Engineer: This site sets a mixed chemical problem. The target offers a greasy patch of methionine, proline, alanine and phenylalanine, rimmed by glutamines, an asparagine and exposed loop backbone, with a lysine nearby. A binder has to cover the grease without leaving the polar rim unsatisfied. The sequences are these.

Target, a bacterial SRPBCC-family protein: MNSKTLACVVSAPKEKVFRYLSNIENLPKWATEFCHELKVVDGKYKVLTCPAAGNMEVFFRIQADEKTGVIDMLAGPTEDQMAVFPTRVVELPGGSSAFIFTMFQPPGLPDEQFQAQYESLKKEFENLEREFGQK

Starting nanobody, numbered sequentially along the chain: QVQLQESGGGLVQAGGSLRLSCAASGSTLKNASAGWYRQAPGKQREFVAISFWFFVESAGSVKGRFTISRDNAKNTVYLQMNSLEPEDTAVYYCNVVIDRDKYWGQGTQVTVSA

Here is the predicted structure of the unmutated complex.
């Protein structure tokens, strides 16, 4: 099973970066290769994905823990069938933070499709760097 | 126009294996969501497995036994079904979503005998 990890360093304190990323209402602002529209249906969040992400409607949830900086992002076709994307915000010296995102290639997903997912995340991390100021 | 053709169904003994195929024509499956659903007699159609980007998930009742995969060069989605049980007997349907339009195949019968 292949994995890819992407991290960016931003000029903002951990608490600010954590609050921004753990607030699902901010997803359309930074996850621009994934989230075309964020909707609430019957009290549950759904994402209408971008064409590059298949024009799908998926359930989306965030499970976050401020003490650890962990933000688990959950997405899937049903409330009971979700993939987990582990992320974490960590404090760095000088009032900076890192955001770390790991993705895994599930069995049967083509290598080129997994690589395209990684390239899309790289573009999305540019949005975060602009939001908070890159070091 | 998009057309989906399922194949690979049939009669198999419990504990056996089958591999279903769904070949698409009229559009590419690249960047499409593709999946499998099934419908047993007198029951509602139920989710079996889905493949799209980083989403490769199976229904809890088939997890560990059924594996979805795809070959984008052949424009085909597969369902490998192992350790089949009589409860897996159903018509299996391929489903794809291309530009928010849903497409269904005609279904292929899978029958698992004791």
């Amino acid at each position: 099973m292949n994995s890819k990890t992407l991290a960016c360093v931003v000029s903002a304190p951990k608490e600010k970066v954590f609050r921004y990323l753990s607030n699902i209402e901010n997803l359309p602002k930074w996850a621009t290769e994934f989230c075309h529209e964020l909707k609430v249906v019957d009290g549950k969040y759904k994402v209408l994905t971008c064409p590059a992400a298949g024009n799908m409607e998926v359930f989306f949830r965030i499970q976050a823990d401020e003490k650890t900086g962990v933000i688990d992002m959950l997405a899937g076709p049903t409330e009971d069938q979700m993939a987990v994307f582990p992320t974490r915000v960590v404090e760095l010296p000088g009032g900076s933070s890192a955001f770390i995102f790991t993705m895994f290639q599930p069995p049967g997903l083509p290598d080129e499709q997994f690589q395209a997912q990684y390239e899309s995340l790289k573009k999305e991390f540019e949005n975060l760097e602009r939001e908070f100021g890159q070091k | 126009q998009v057309q989906l053709q399922e194949s690979g169904g049939g009669l198999v003994q419990a504990g056996g294996s089958l591999r279903l195929s769904c070949a698409a024509s009229g559009s590419t499956l690249k960047n499409a969501s593709a999946g499998w659903y099934r419908q047993a007699p007198g029951k509602q159609r139920e989710f079996v497995a889905i493949s799209f980007w980083f989403f490769v998930e199976s229904a809890g009742s088939v997890k560990g036994r059924f594996t979805i995969s795809r070959d984008n060069a052949k424009n085909t989605v597969y369902l490998q079904m192992n350790s089949l049980e009589p409860e897996d007997t159903a018509v299996y349907y391929c489903n794809v979503v291309i530009d928010r339009d849903k497409y269904w195949g005609q279904g292929t019968q899978v029958t698992v005998s004791a």

How does the starting design meet the site?

Analyst: Mostly through CDR2. Binder Phe52 covers target Met56, Trp53 lies on Ala53 and Gln117, Phe54 reaches Phe85 and Gln117, and Phe55 sits over Ala75 and Phe85. In CDR3, Asp99 hydrogen-bonds to target Asn55, and Arg100 rests on Leu48 and Asn55. Every structure and every verdict we discuss is computed; none is a laboratory measurement.

Engineer: The first candidate is R100Y, at the tip of CDR3. Which direction does affinity for the target move?

Analyst: Nowhere, by prediction; it stays put, and the starting design remains the incumbent. Arg100 lies against target Leu48 and Asn55, and Tyr100 covers the same two residues. The swap gives up a positive charge for an aromatic ring, and the two probably serve about equally well here.

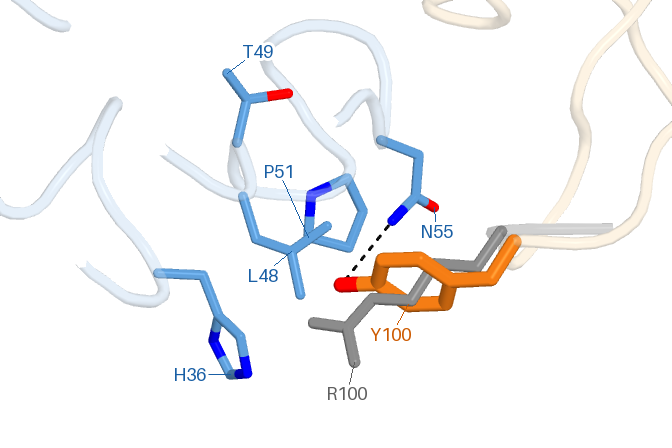
Close-up of R100Y, with the old side chain in gray, the new one in orange and target residues, including Leu48 and Asn55, in blue. Each close-up shows one of several predicted models, with close polar atoms joined by dashes; the text goes by what most predictions agree on, which may be fewer bonds.

Engineer: Next is S33P in CDR1, tried on the same incumbent. Is it worth synthesizing if my goal is tighter binding?

Analyst: Probably not; predicted binding looks unchanged, so the incumbent stays. Ser33 touches target Met56, and so does Pro33. Binder Asn31 gains a hydrogen bond to target Gln113, but that brings no predicted benefit. One small side chain likely just replaces another against the methionine.

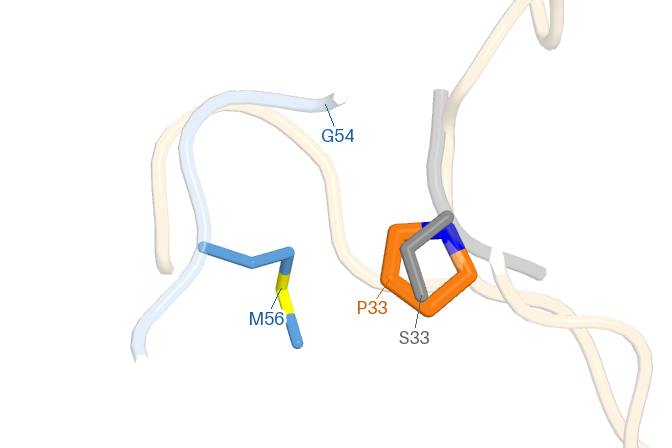
Close-up of S33P beside target Gly54 and Met56.

Engineer: Now a double candidate, F54I + R100H. Is complex formation favoured or disfavoured?

Analyst: Neither; formation is predicted to be unaffected, and the incumbent holds. Ile54 still covers target Phe85 and Gln117, but the backbone hydrogen bond that residue 54 made to Gln117 is gone. His100 keeps Leu48 and Asn55 and adds a side-chain hydrogen bond to Asn55's backbone. The loss and the gain may offset each other, though the pair can't show what either mutation does alone.

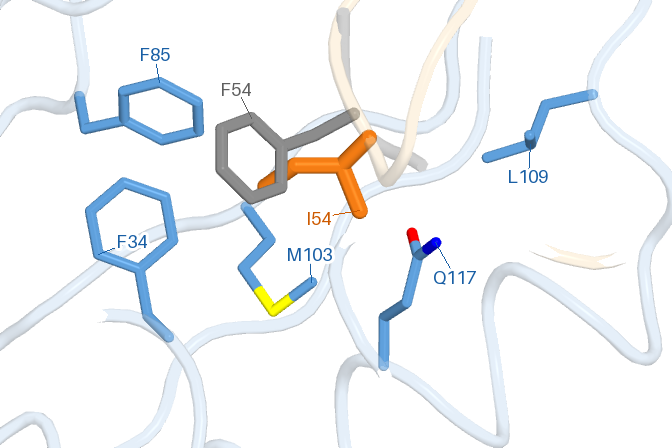
Close-up of F54I among target residues including Phe34, Phe85 and Gln117.

Engineer: Then S33N + F54Y, again on the starting design. Which way does affinity move?

Analyst: Downward, by prediction, so it is not carried forward. Before the change, Ser33 touches target Met56 and Phe54 covers Phe85 and Gln117. Afterwards the modelled placement is too uncertain to read contacts from. Both mutations add polarity near greasy neighbours, which may hurt, but the blame can't be divided between them.

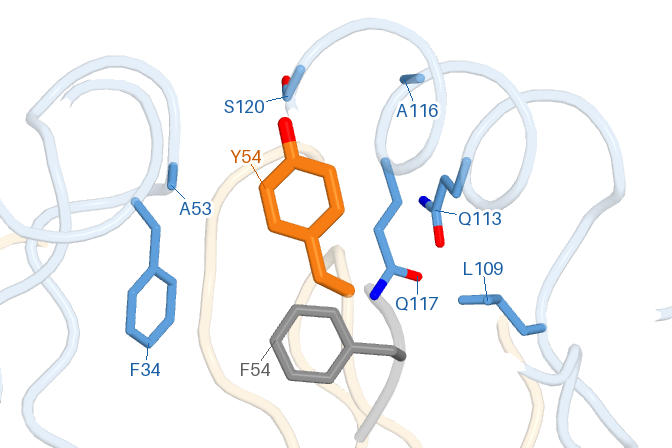
Close-up of F54Y with target residues including Phe34, Ala53 and Gln117.

Engineer: S58H sits at the far end of CDR2. Worth synthesizing for tighter binding?

Analyst: Probably not; binding is expected to be unchanged, and the incumbent stays. Neither Ser58 nor His58 holds a steady contact with the target. A larger, more polar ring has little to act on there, which likely explains the flat result.

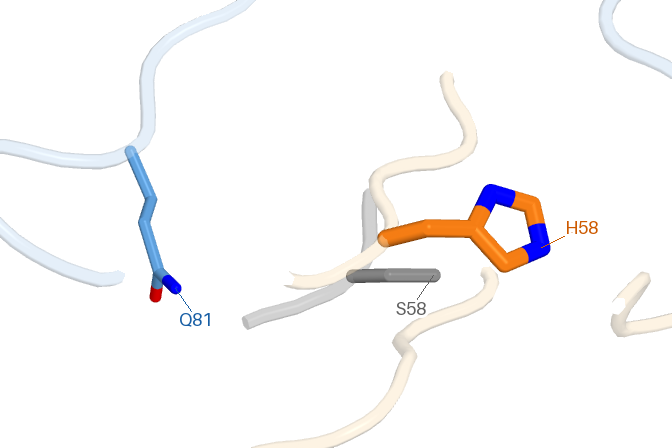
Close-up of S58H near target Gln81.

Engineer: W53P removes a big aromatic from the middle of CDR2. Is complex formation favoured or disfavoured?

Analyst: Favoured, by prediction, and W53P becomes the incumbent. Trp53 lies on target Ala53 and Gln117. Pro53 instead touches Met56, while its backbone hydrogen-bonds to Gln117. Proline is compact and restricts the backbone, so it may hold this stretch of loop in a useful shape.

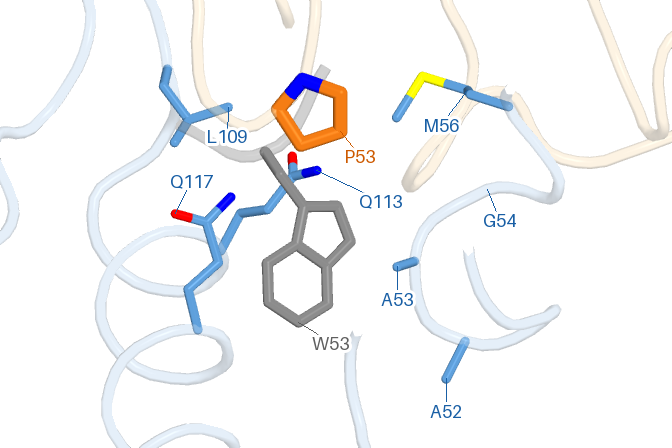
Close-up of W53P with target residues including Ala53, Met56 and Gln117.

Engineer: With Pro53 in place, R100Y comes up again. Which direction does affinity move this time?

Analyst: Downward, by prediction; the incumbent keeps Arg100. That is puzzling at position 100 itself. Arg100 sits near target Lys39, a like charge, and Tyr100 removes that clash, keeps Leu48 and Asn55, and adds hydrogen bonds to Asn55 and to Thr49's backbone. Elsewhere, CDR2 shifts: Pro53 leaves Met56, Phe54 leaves Ala75 and Phe55 leaves Gln81. Those losses may outweigh the local gains.

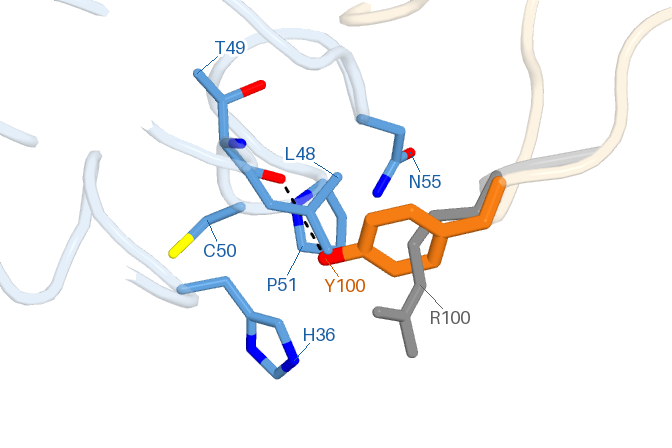
Close-up of R100Y, the old binder laid onto the new pose, with target residues including Leu48, Thr49 and Asn55.

Engineer: R100K keeps the positive charge instead. Worth synthesizing?

Analyst: No, it probably binds worse, and the incumbent stands. Arg100 covers target Leu48 and Asn55, but the model gives Lys100 no placement firm enough to interpret. Lysine would keep a positive charge in the neighbourhood of target Lys39, yet the contacts don't tell us why it should do worse than arginine.

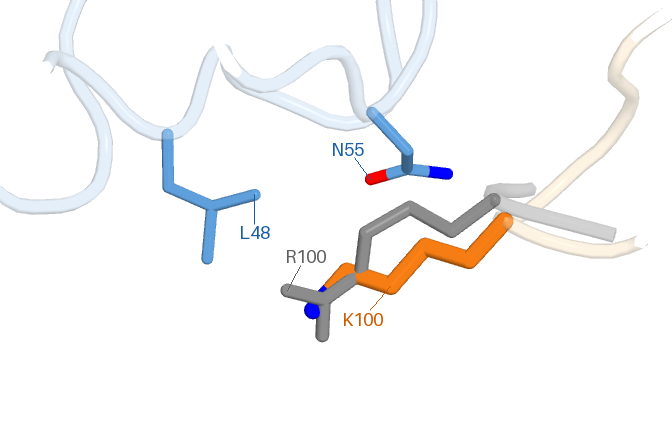
Close-up of R100K, the variant laid onto the earlier design's pose, with target Leu48 and Asn55.

Engineer: F54Y + E57F changes two CDR2 positions. Is complex formation favoured or disfavoured?

Analyst: Neither; the prediction is level, so the incumbent remains. Phe54 covers target Ala75 and Phe85, whereas Tyr54 moves to Ala53 and Gln117. Glu57 rests on Gln81, whereas Phe57 spreads over Gly76, Pro77, Met82 and Ala83. Meanwhile Phe55 gives up Pro77 and Gln81. The new greasy contact at 57 may simply replace what is lost nearby.

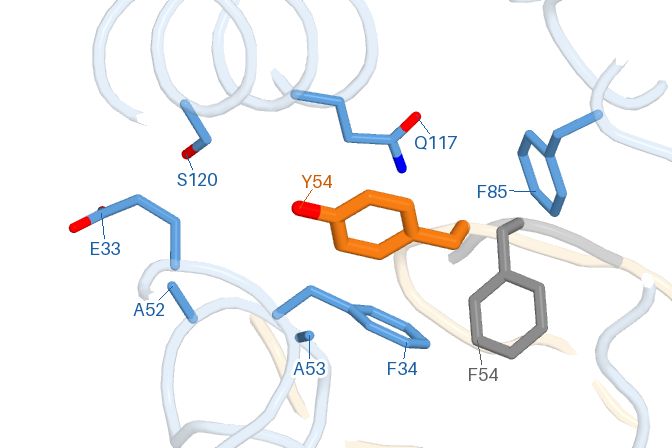
Close-up of F54Y with target residues including Ala53, Phe85 and Gln117.

Engineer: Next, F54W + R100Y, still on the Pro53 incumbent. Which direction does affinity move?

Analyst: Upward, by prediction, and the pair becomes the incumbent. Phe54 touches target Ala75 and Phe85; Trp54 reaches those plus Phe34, Ala53, Val58 and Ala83, and its side chain hydrogen-bonds to Ala53's backbone. Tyr100 covers His36, Leu48, Pro51 and Asn55, with a hydrogen bond to His36. There is a cost: Pro53's backbone bond to Gln117 and Asp99's bond to Asn55 both go. Since R100Y alone is predicted to weaken this background, its value seems to depend on its surroundings, and tryptophan's broad surface is a plausible help.

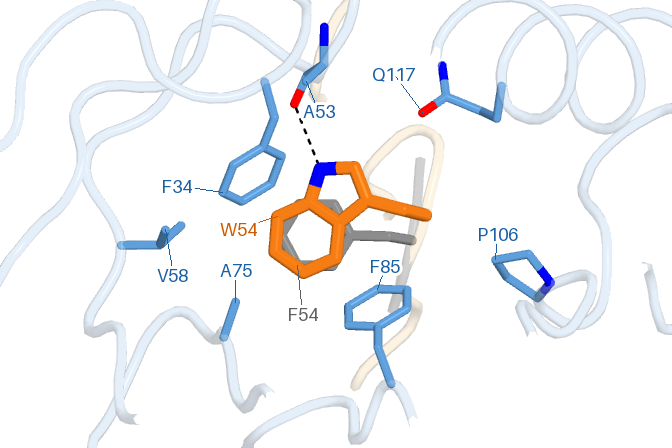
Close-up of F54W with target residues including Phe34, Val58, Ala75 and Phe85.

Engineer: F52L trades an aromatic for a smaller aliphatic. Worth synthesizing?

Analyst: Yes, likely worth it; binding is predicted to improve, and F52L joins the incumbent. The contact list doesn't explain why. Phe52 touches target Met56, Val58 and Pro77, while Leu52 keeps only Met56. Binder Ile50 picks up Met56, but Val97 lets go of it. Perhaps the smaller side chain relieves crowding.

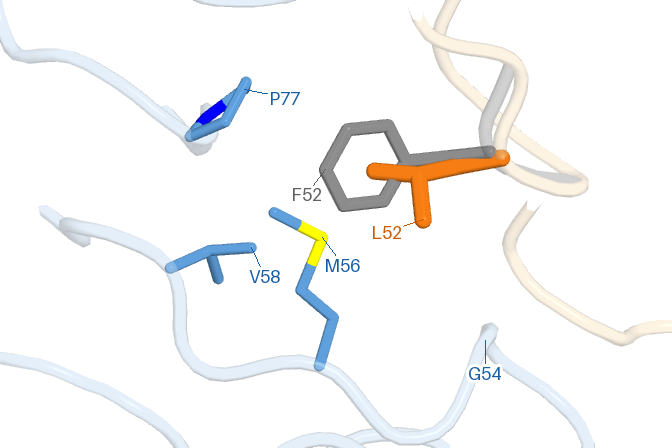
Close-up of F52L with target Gly54, Met56, Val58 and Pro77.

Engineer: F55M is next door but two. Is complex formation favoured or disfavoured?

Analyst: Favoured, by prediction, and F55M is carried forward. Met55 covers the same target residues as Phe55: Pro77, Gln81, Met82 and Ala83. Around it, Asn31 trades a backbone pairing with Gly54 for a hydrogen bond to Gln113, and Leu52 gains Pro77. A flexible, greasy methionine probably settles over this patch more easily than a rigid ring.

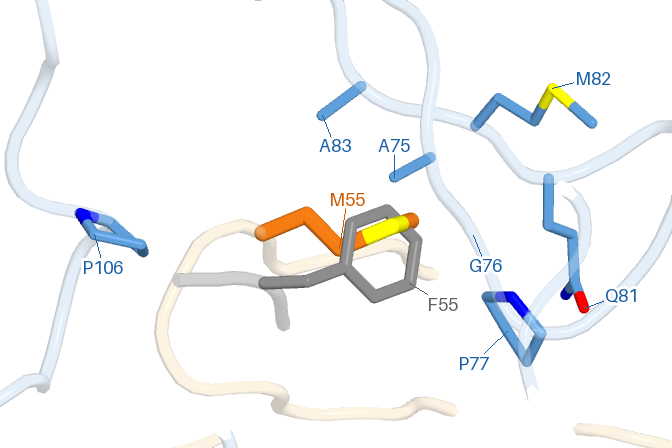
Close-up of F55M with target residues including Pro77, Gln81, Met82 and Ala83.

Engineer: K30R + L52F puts the aromatic back at 52. Which way does affinity move?

Analyst: Sharply downward, by prediction; the incumbent keeps Lys30 and Leu52. Lys30 only grazes target Gln113, and Arg30 has no steady contact. Phe52 regains Val58 alongside Met56 and Pro77, but Pro53 loses its backbone bond to Gln117, Trp54 its bond to Ala75's backbone, and Met55 its contact with Gln81. The bulkier ring may be disturbing its neighbours, although the two mutations come together.

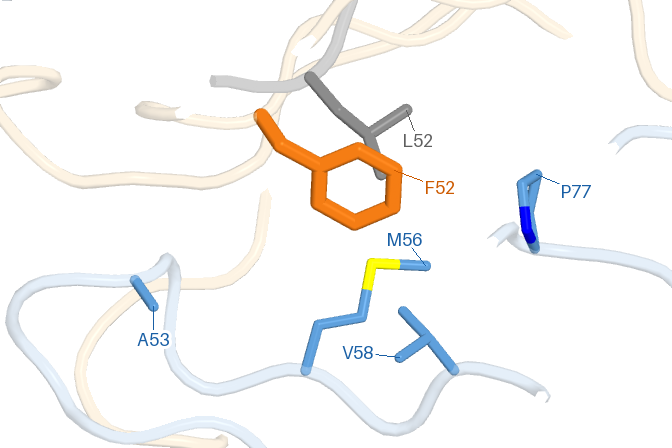
Close-up of L52F with target Ala53, Met56, Val58 and Pro77.

Engineer: P53F + W54F leaves two phenylalanines side by side. Worth synthesizing?

Analyst: No, it probably binds much worse, so Pro53 and Trp54 stay. Phe53 adds contact with target Ala52, Ala53 and Gln117 and keeps the backbone bond to Gln117. Phe54 still covers much of the greasy patch, including Phe34, Ala75 and Phe85, but cannot make Trp54's side-chain hydrogen bond to Ala75's backbone. That lost bond may matter, but the pair doesn't separate the two effects.

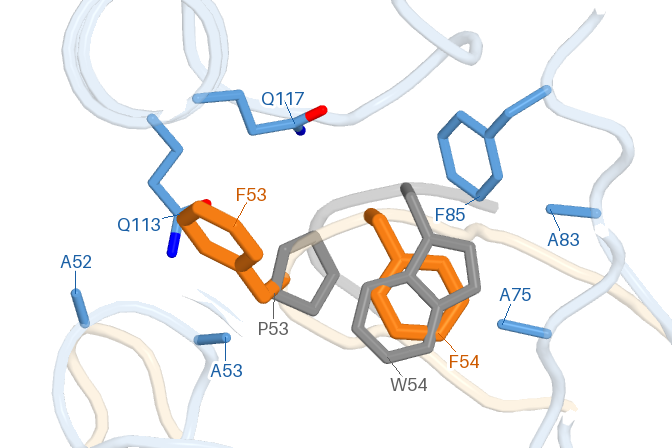
Close-up of P53F and W54F with target residues including Ala53, Ala75, Phe85 and Gln117.

Engineer: S33A + E57D makes two small trims. Is complex formation favoured or disfavoured?

Analyst: Favoured, by prediction, and both mutations enter the incumbent. Ala33 touches target Met56 just as Ser33 does. Glu57 rests against Gln81, while Asp57 hydrogen-bonds to it. That new polar contact is a reasonable explanation, but the gain belongs to the pair until each is tested alone.

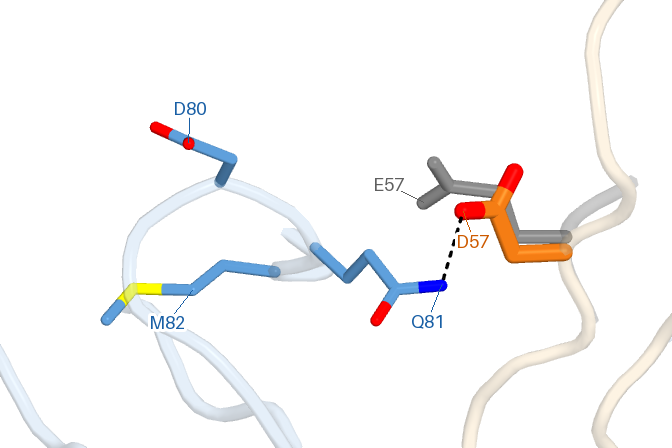
Close-up of E57D with target Asp80, Gln81 and Met82.

Engineer: Which design is the overall best, then, and how does it compare with the start?

Analyst: It is this last incumbent, predicted to bind far better than the starting design. It carries S33A, F52L, W53P, F54W, F55M, E57D and R100Y.

Final nanobody: QVQLQESGGGLVQAGGSLRLSCAASGSTLKNAAAGWYRQAPGKQREFVAISLPWMVDSAGSVKGRFTISRDNAKNTVYLQMNSLEPEDTAVYYCNVVIDYDKYWGQGTQVTVSA

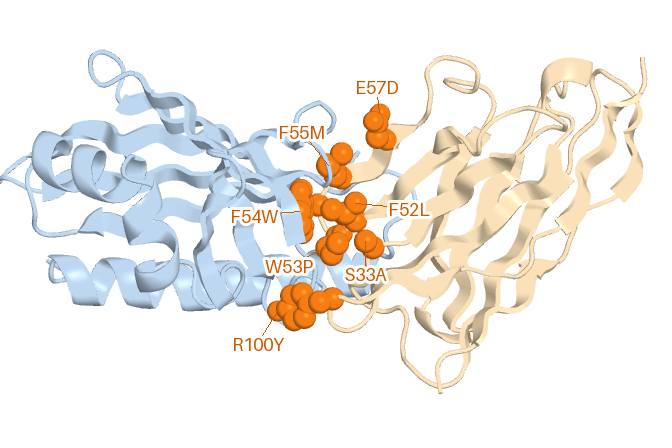
The whole final complex, with the target in pale blue, the binder in pale orange and the side chains that differ from the start as orange spheres.

Engineer: What does this target want from a binder?

Analyst: The predictions favor a CDR2 with varied shapes rather than a row of phenylalanines. Position 52 wants a modest aliphatic: leucine helps alone, and phenylalanine's return coincides with a large loss. Position 53 favors proline, whose backbone can reach target Gln117. Position 54 favors tryptophan over the Phe34, Ala75 and Phe85 patch; isoleucine and tyrosine bring no gain in the pairs tried. Position 55 favors methionine over Pro77, Met82 and Ala83.

Around that core, the polar rim needs partners. Asp57 offers Gln81 a hydrogen bond, while Asn31 and Asn72 each bond to Gln113. Position 33 seems to want something small against Met56, though alanine's benefit is known only alongside E57D.

Position 100 depends on context. Tyrosine is neutral in the starting design, harmful after W53P, and part of a gain when it arrives with Trp54. Lysine there is best avoided, at least beside Pro53. Position 58 makes no steady contact, so it offers little to work with.

The broader caution is that added contacts don't guarantee a better prediction. Avoid bulk at 52, and be wary of replacing Pro53 and Trp54 together, even when the new rings seem to cover more of the target.